# Shaping a minibinder for TcrX

The target was TcrX, a putative transcriptional regulatory protein from Pirellulaceae. The sequence used here may represent a single domain of it.

Target sequence: MFDSSSVRILLVESEPVLAELASFRLELLGYRIDMVGTGSQAIEKVRTDPPDLLIVDSTLRDGDGLEWLARLRTEFKAETLPVMVFSLDPSLETVERAFYAGAQDYLITPFDPVTLENKIVQLASVICTASPRRSKRCDP

The starting design was a minibinder of 66 residues in three helices: SLRRRVRRFRRRVRSREEWLAIARQAEEYEKEAVERRKRASGSRARRLDSMIKFLRDLHKAMKEAL

The site lay along a helical stretch of the target and its neighboring loops. The helical part presented nonpolar Val17, Leu18, Leu21, Phe24 and Leu28 alongside charged Glu20, Arg25 and Glu27, while the loops contributed Glu15, Leu88, Pro110 and Phe111.

Each step altered the best design so far, called the current lead, and was compared with it. All structures and effects on binding described here were computed predictions, not laboratory measurements.

## 1. V6F and L48F

Against the target, the form carrying V6F and L48F was predicted to perform far worse than the starting design. The binder's Val6 had only grazed target Val17, and its Leu48 had been similarly marginal to target Leu28. With phenylalanine at both positions, the binder could not be placed reliably. The bulky rings may have disturbed its own helix packing, but neither change could be singled out. Both were dropped.

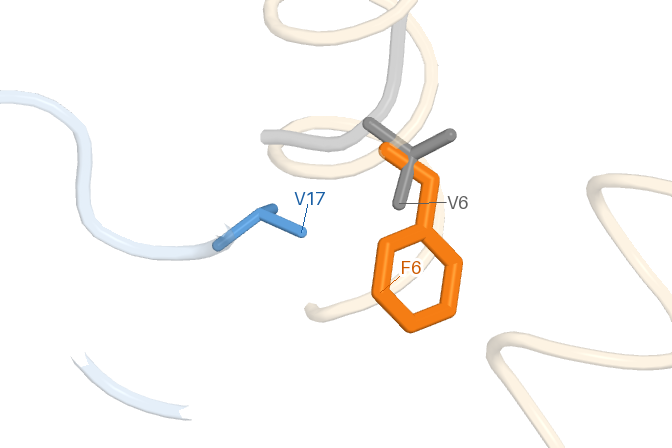
V6F is shown with the old side chain in gray, the new one in orange and target Val17 in blue. Only one of the repeated predictions is pictured each time, with dashes for its possible hydrogen bonds; some don't hold up in repeat predictions, and the text doesn't count them.

## 2. F9I and L58F

In terms of predicted binding, F9I with L58F was a setback, so the starting design stayed. The binder's Ile9 covered target Glu15, Val17 and Leu18 as Phe9 had, and Phe58 added target Leu21 to its Val17 contact. New contacts also appeared elsewhere, but binder Arg12 lost its salt bridge to target Glu15, and binder Met51 left target Glu27 and Leu28. The interface seemed to have shifted at a net cost.

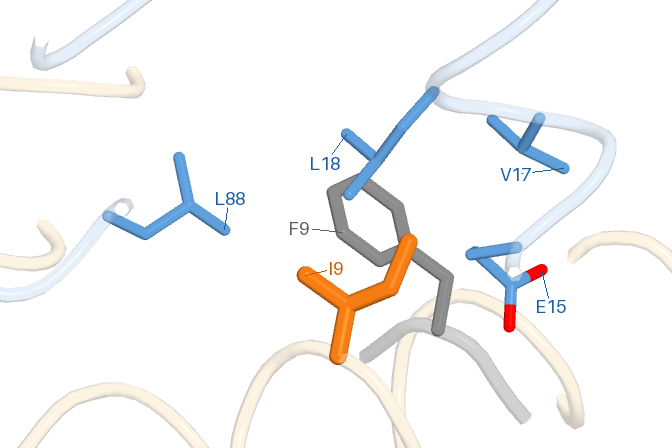
F9I is shown beside target Glu15, Val17, Leu18 and Leu88.

## 3. E18Y and A26S

The modelled outcome of E18Y with A26S was essentially no change in engagement of the target. The binder's Tyr18 rested on target Pro110, as the glutamate had, and its Ser26 remained at the fringe of target Leu21, like the alanine before it. Similar contacts fitted the similar result, and neither change was kept.

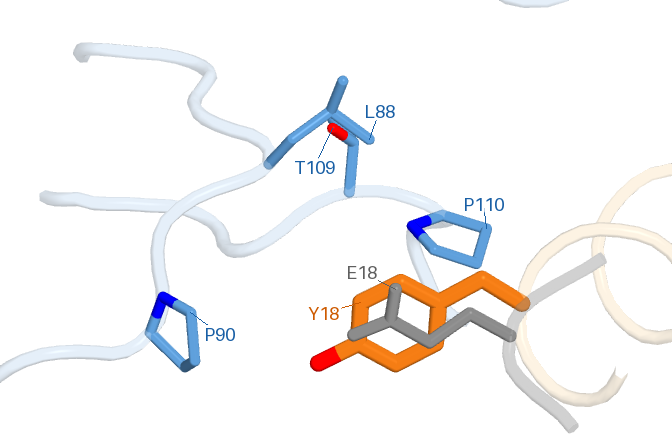
E18Y is shown near target Leu88, Pro90, Thr109 and Pro110.

## 4. R5H and L55K

The form with R5H and L55K was predicted to perform much worse than the current lead and was discarded. Binder Arg5 had only skimmed target Glu15, Pro16 and Val17, whereas binder Leu55 had sat against target Phe24. The variant had no dependable bound arrangement to inspect. Burying a charged lysine in place of a nonpolar contact was a plausible cause, though R5H may have contributed.

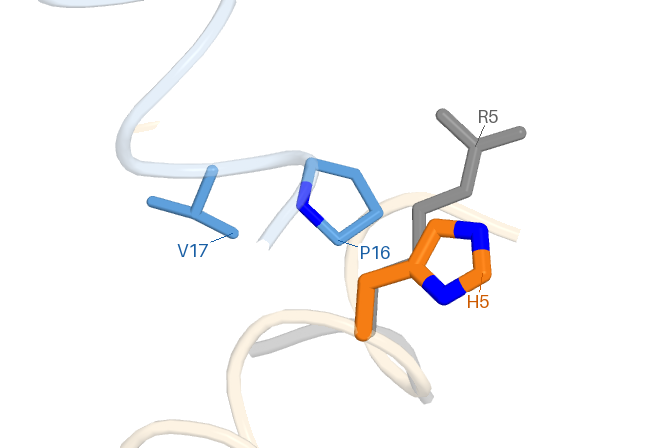
R5H is shown near target Pro16 and Val17, with the variant laid onto the earlier design's pose.

## 5. E18V

For predicted binding, E18V was a large improvement, and this design became the current lead. The binder's Val18 lay against target Pro110, just as Glu18 had. Elsewhere, binder Glu32 gained contact with target Leu28, and binder Tyr29 parted from target Pro113.

These small shifts did not readily explain so large a gain. A compact nonpolar side chain may have suited the proline ring better than a carboxylate, which is costly to shield from water. Shape probably mattered too, since uncharged tyrosine had brought no benefit alongside A26S.

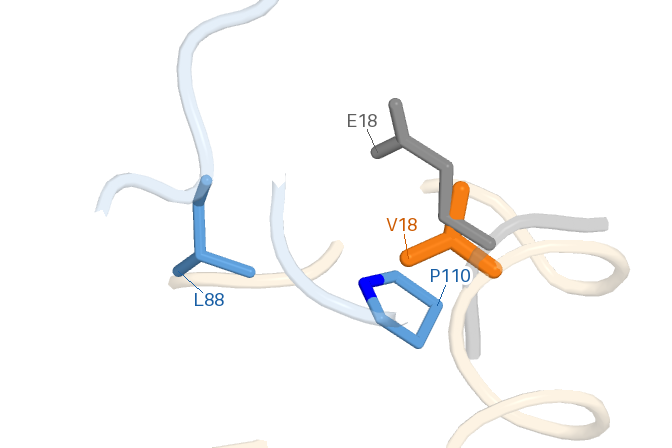
E18V is shown beside target Leu88 and Pro110.

## 6. L58G

The computed outcome of L58G was a loss in engagement, and leucine stayed. The binder's Leu58 had nestled against target Val17 and Leu21, while glycine made no lasting contact. Removing the side chain probably left this nonpolar patch uncovered, and glycine's flexibility may also have loosened the third helix.

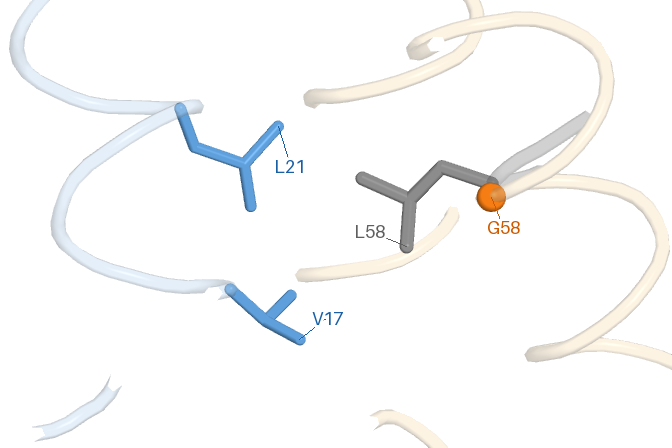
L58G is shown beside target Val17 and Leu21.

## 7. R12E and Y29F

Against the target, the R12E and Y29F form was predicted to do worse than the current lead and was set aside. The binder's Arg12 had formed a salt bridge with target Glu15, and Glu12 put a negative charge beside that acid instead. Binder Phe29 kept tyrosine's contacts with target Leu21 and Arg25 and added Phe111, while binder Val13 left target Leu88. Charge repulsion was the likeliest explanation, although it was not tested separately.

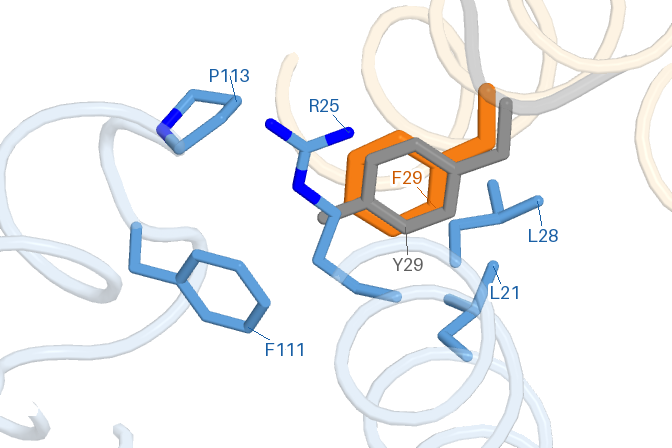
Y29F is shown among target Leu21, Arg25, Leu28, Phe111 and Pro113.

## 8. M51F

In terms of modelled binding, M51F was a large step backward, so methionine remained. The binder's Met51 had stretched across target Phe24, Glu27 and Leu28, but phenylalanine reached only Phe24. A flexible chain could apparently follow this surface in a way that a rigid ring could not, even though both were hydrophobic.

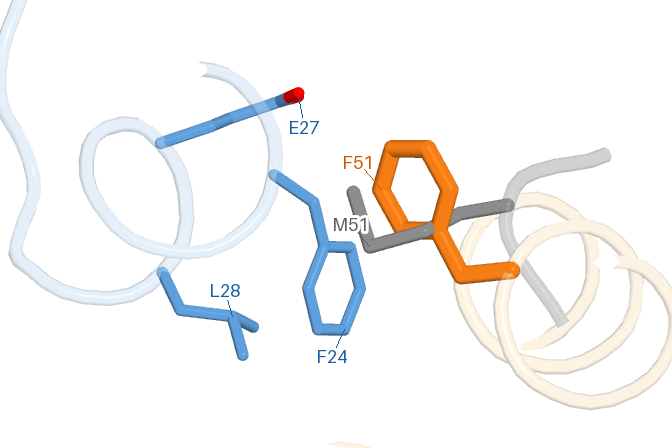
M51F is shown beside target Phe24, Glu27 and Leu28.

## 9. E28D and Y29N

The predicted outcome of E28D with Y29N was an improvement, and both joined E18V in the current lead. The binder's Glu28 had only brushed target Pro113, whereas Asp28 made a backbone hydrogen bond to target Arg25. Binder Tyr29 had leaned on target Leu21 and Arg25. Asn29 still lay against Arg25, but now hydrogen bonded to it and to the backbone of Leu21.

These polar contacts seemed to outweigh the loss of the salt bridge between binder Glu32 and target Arg25. The credit belonged to the pair, since neither change was made alone.

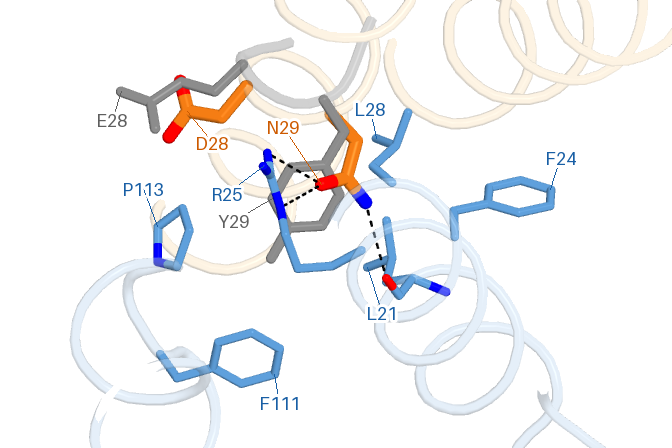
Y29N and E28D are shown with target Leu21, Phe24, Arg25, Leu28, Phe111 and Pro113.

## 10. R36H and L58R

The form bearing R36H and L58R performed worse than the current lead in the prediction and was not kept. Binder His36 still touched target Leu28 but lacked arginine's hydrogen bond to its backbone. Binder Arg58 traded leucine's packing against target Val17 and Leu21 for a salt bridge with target Glu20. That bridge apparently failed to compensate, even with new contacts from binder Gln25 to target Phe111 and from binder Ala33 to target Leu28.

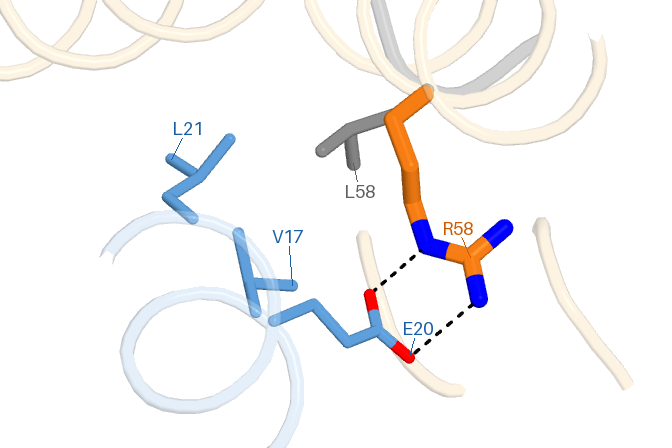
L58R is shown beside target Val17, Glu20 and Leu21.

## 11. D28K and N29Q

For expected binding, D28K with N29Q was a severe setback, and both were dropped. The binder's Lys28 held no stable contact where Asp28 had bonded to target Arg25. Its Gln29 kept the bond to the target's Leu21 backbone and lay against Leu21 and Arg25, but no longer hydrogen bonded to the arginine. Binder Gln25 also moved from target Pro110 to Phe111. The longer amide and the added positive charge may both have spoiled the fit around target Arg25.

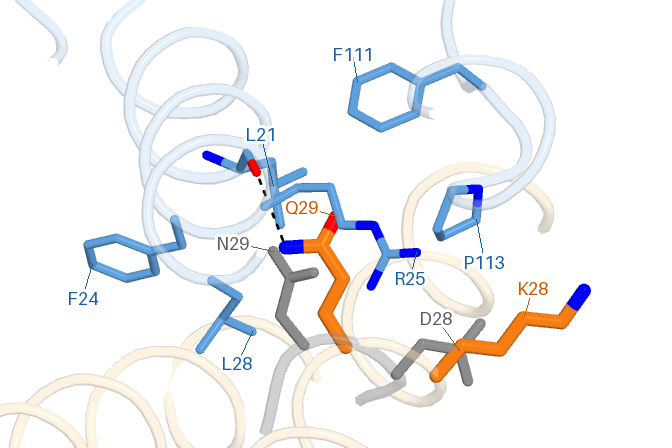
N29Q and D28K are shown with target Leu21, Phe24, Arg25, Leu28, Phe111 and Pro113.

## 12. F9L and Q25M

The computed result of F9L with Q25M was no real change in engagement, so the current lead stood. Binder Leu9 preserved phenylalanine's contacts with target Glu15, Val17 and Leu18. Binder Met25 gave up glutamine's hydrogen bond to the target's Phe111 backbone, but spread its packing from target Pro110 to Leu21 and Phe111 as well. The extra nonpolar contact may have offset the missing bond.

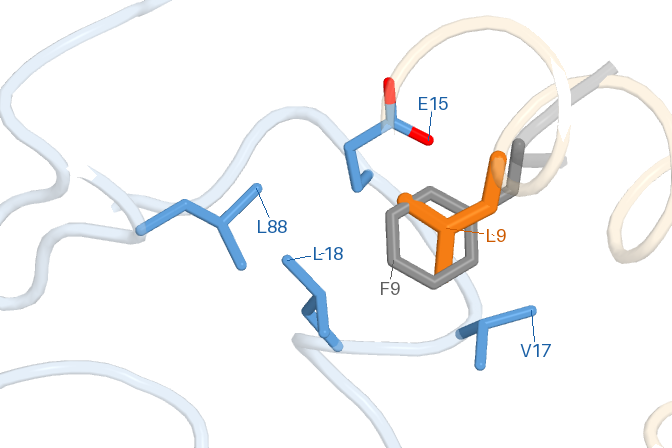
F9L is shown beside target Glu15, Val17, Leu18 and Leu88.

## 13. F9L

Against the target, the form with F9L alone was predicted to be on a par with the current lead, and Phe9 was retained. Leucine again covered target Glu15, Val17 and Leu18. As in the previous step, binder Arg12 gained packing against target Glu15, and binder Ile22 against target Leu18. An aromatic ring therefore seemed unnecessary at position 9, and the comparison suggested that Q25M had been roughly neutral too.

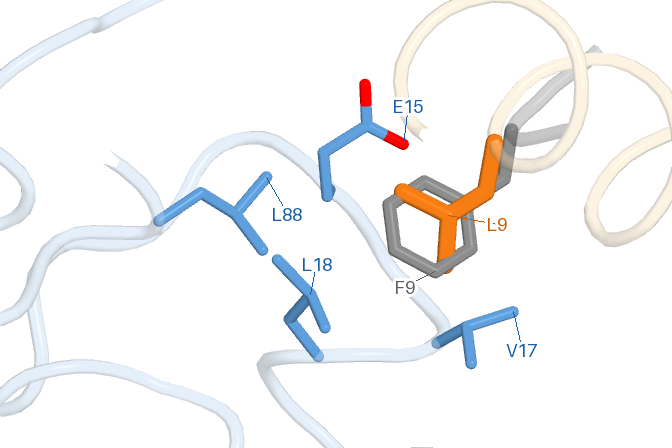
F9L is shown with target Glu15, Val17, Leu18 and Leu88.

## 14. R36Q and F54T

In terms of predicted binding, R36Q with F54T was an improvement over the current lead, and both were carried forward. Binder Gln36 kept the hydrogen bond to the backbone of target Leu28 without arginine's packing there. Binder Thr54 stayed on target Phe24 but lacked phenylalanine's contact with Glu20.

Meanwhile, the binder's Asn29 and Ala33 gained contact with target Leu28, and its Gln25 with target Phe111. The smaller side chains may have let the second helix settle more snugly, though their separate contributions were unknown.

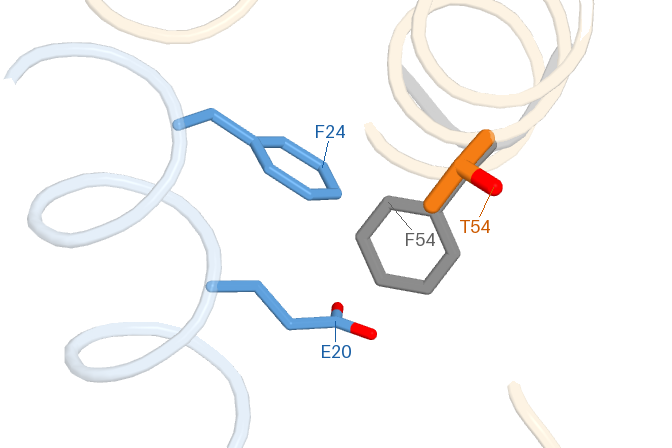
F54T is shown beside target Glu20 and Phe24.

## 15. L48E

The modelled outcome of L48E was about the same engagement as before, and the change was not adopted. The binder's Leu48 had scarcely reached target Leu28, and glutamate found no consistent partner. Binder Val18 also lost contact with target Pro110, and binder Arg44 lost its salt bridge to target Glu27. The contacts did not explain why those losses cost so little.

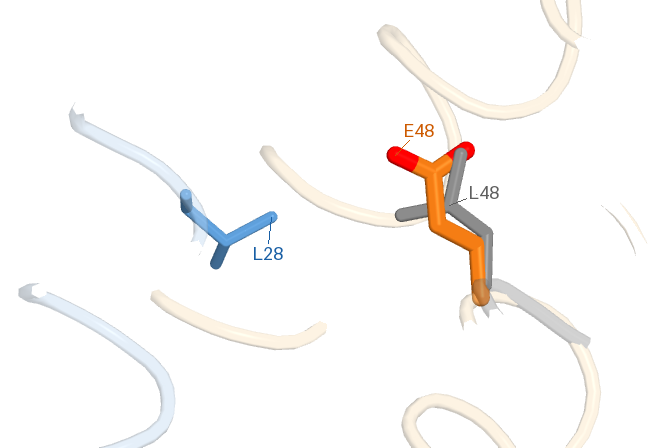
L48E is shown near target Leu28.

## 16. Q36E

The Q36E form was predicted to perform about as well as the current lead, which kept its glutamine. The binder's Gln36 had hydrogen bonded to the backbone of target Leu28, while Glu36 only grazed that residue. A charged glutamate side chain cannot donate a hydrogen bond as glutamine can, so the even result suggested that this bond contributed little here.

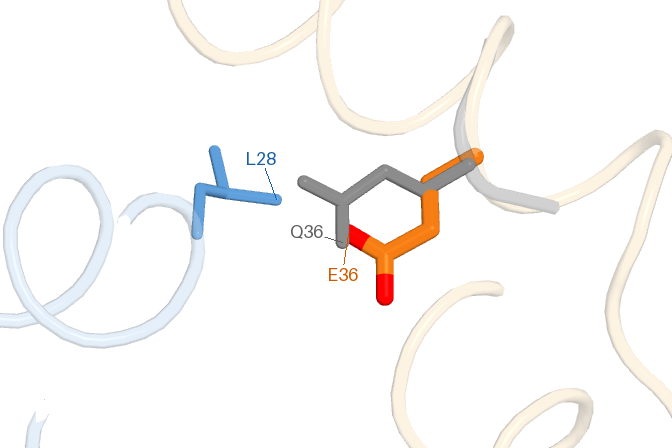
Q36E is shown near target Leu28.

## The resulting design

The best design came from step 14 and carried E18V, E28D, Y29N, R36Q and F54T. Its interface was modelled with confidence, and its predicted binding was far better than that of the starting design.

Final sequence: SLRRRVRRFRRRVRSREVWLAIARQAEDNEKEAVEQRKRASGSRARRLDSMIKTLRDLHKAMKEAL

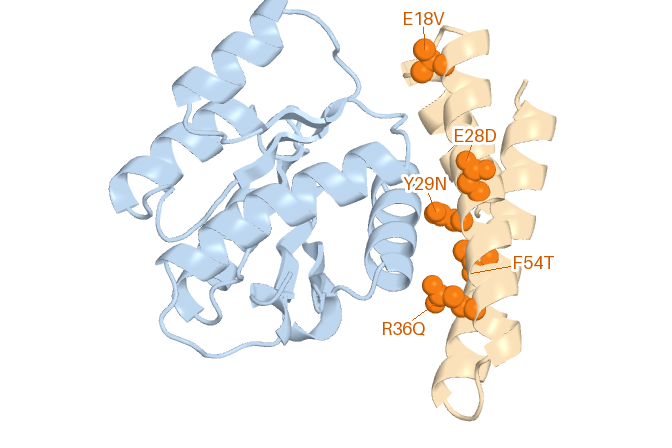
The whole final complex is shown with the target in pale blue, the binder in pale orange and the side chains that differ from the start as orange spheres.

## What TcrX wanted from a binder

The predictions favored nonpolar side chains matched to the local shape. The clearest cases were binder Val18 on target Pro110, flexible binder Met51 across target Phe24, Glu27 and Leu28, and binder Leu58 on target Val17 and Leu21. At binder position 9, either phenylalanine or leucine served to cover target Val17 and Leu18.

Around target Arg25, they favored the short polar pair of Asp28 and Asn29 on the binder. The binder's Gln36 and Thr54 were likewise preferred together over their larger predecessors. Paired changes gave more tentative support for keeping binder Arg12 opposite target Glu15 and binder Leu55 against target Phe24.

The predictions argued most directly against phenylalanine at binder position 51 and glycine at 58. With less certainty about the individual changes, they also disfavored rings at 6 and 48, an acid at 12, lysine at 55, phenylalanine or arginine at 58, and lysine at 28 combined with glutamine at 29.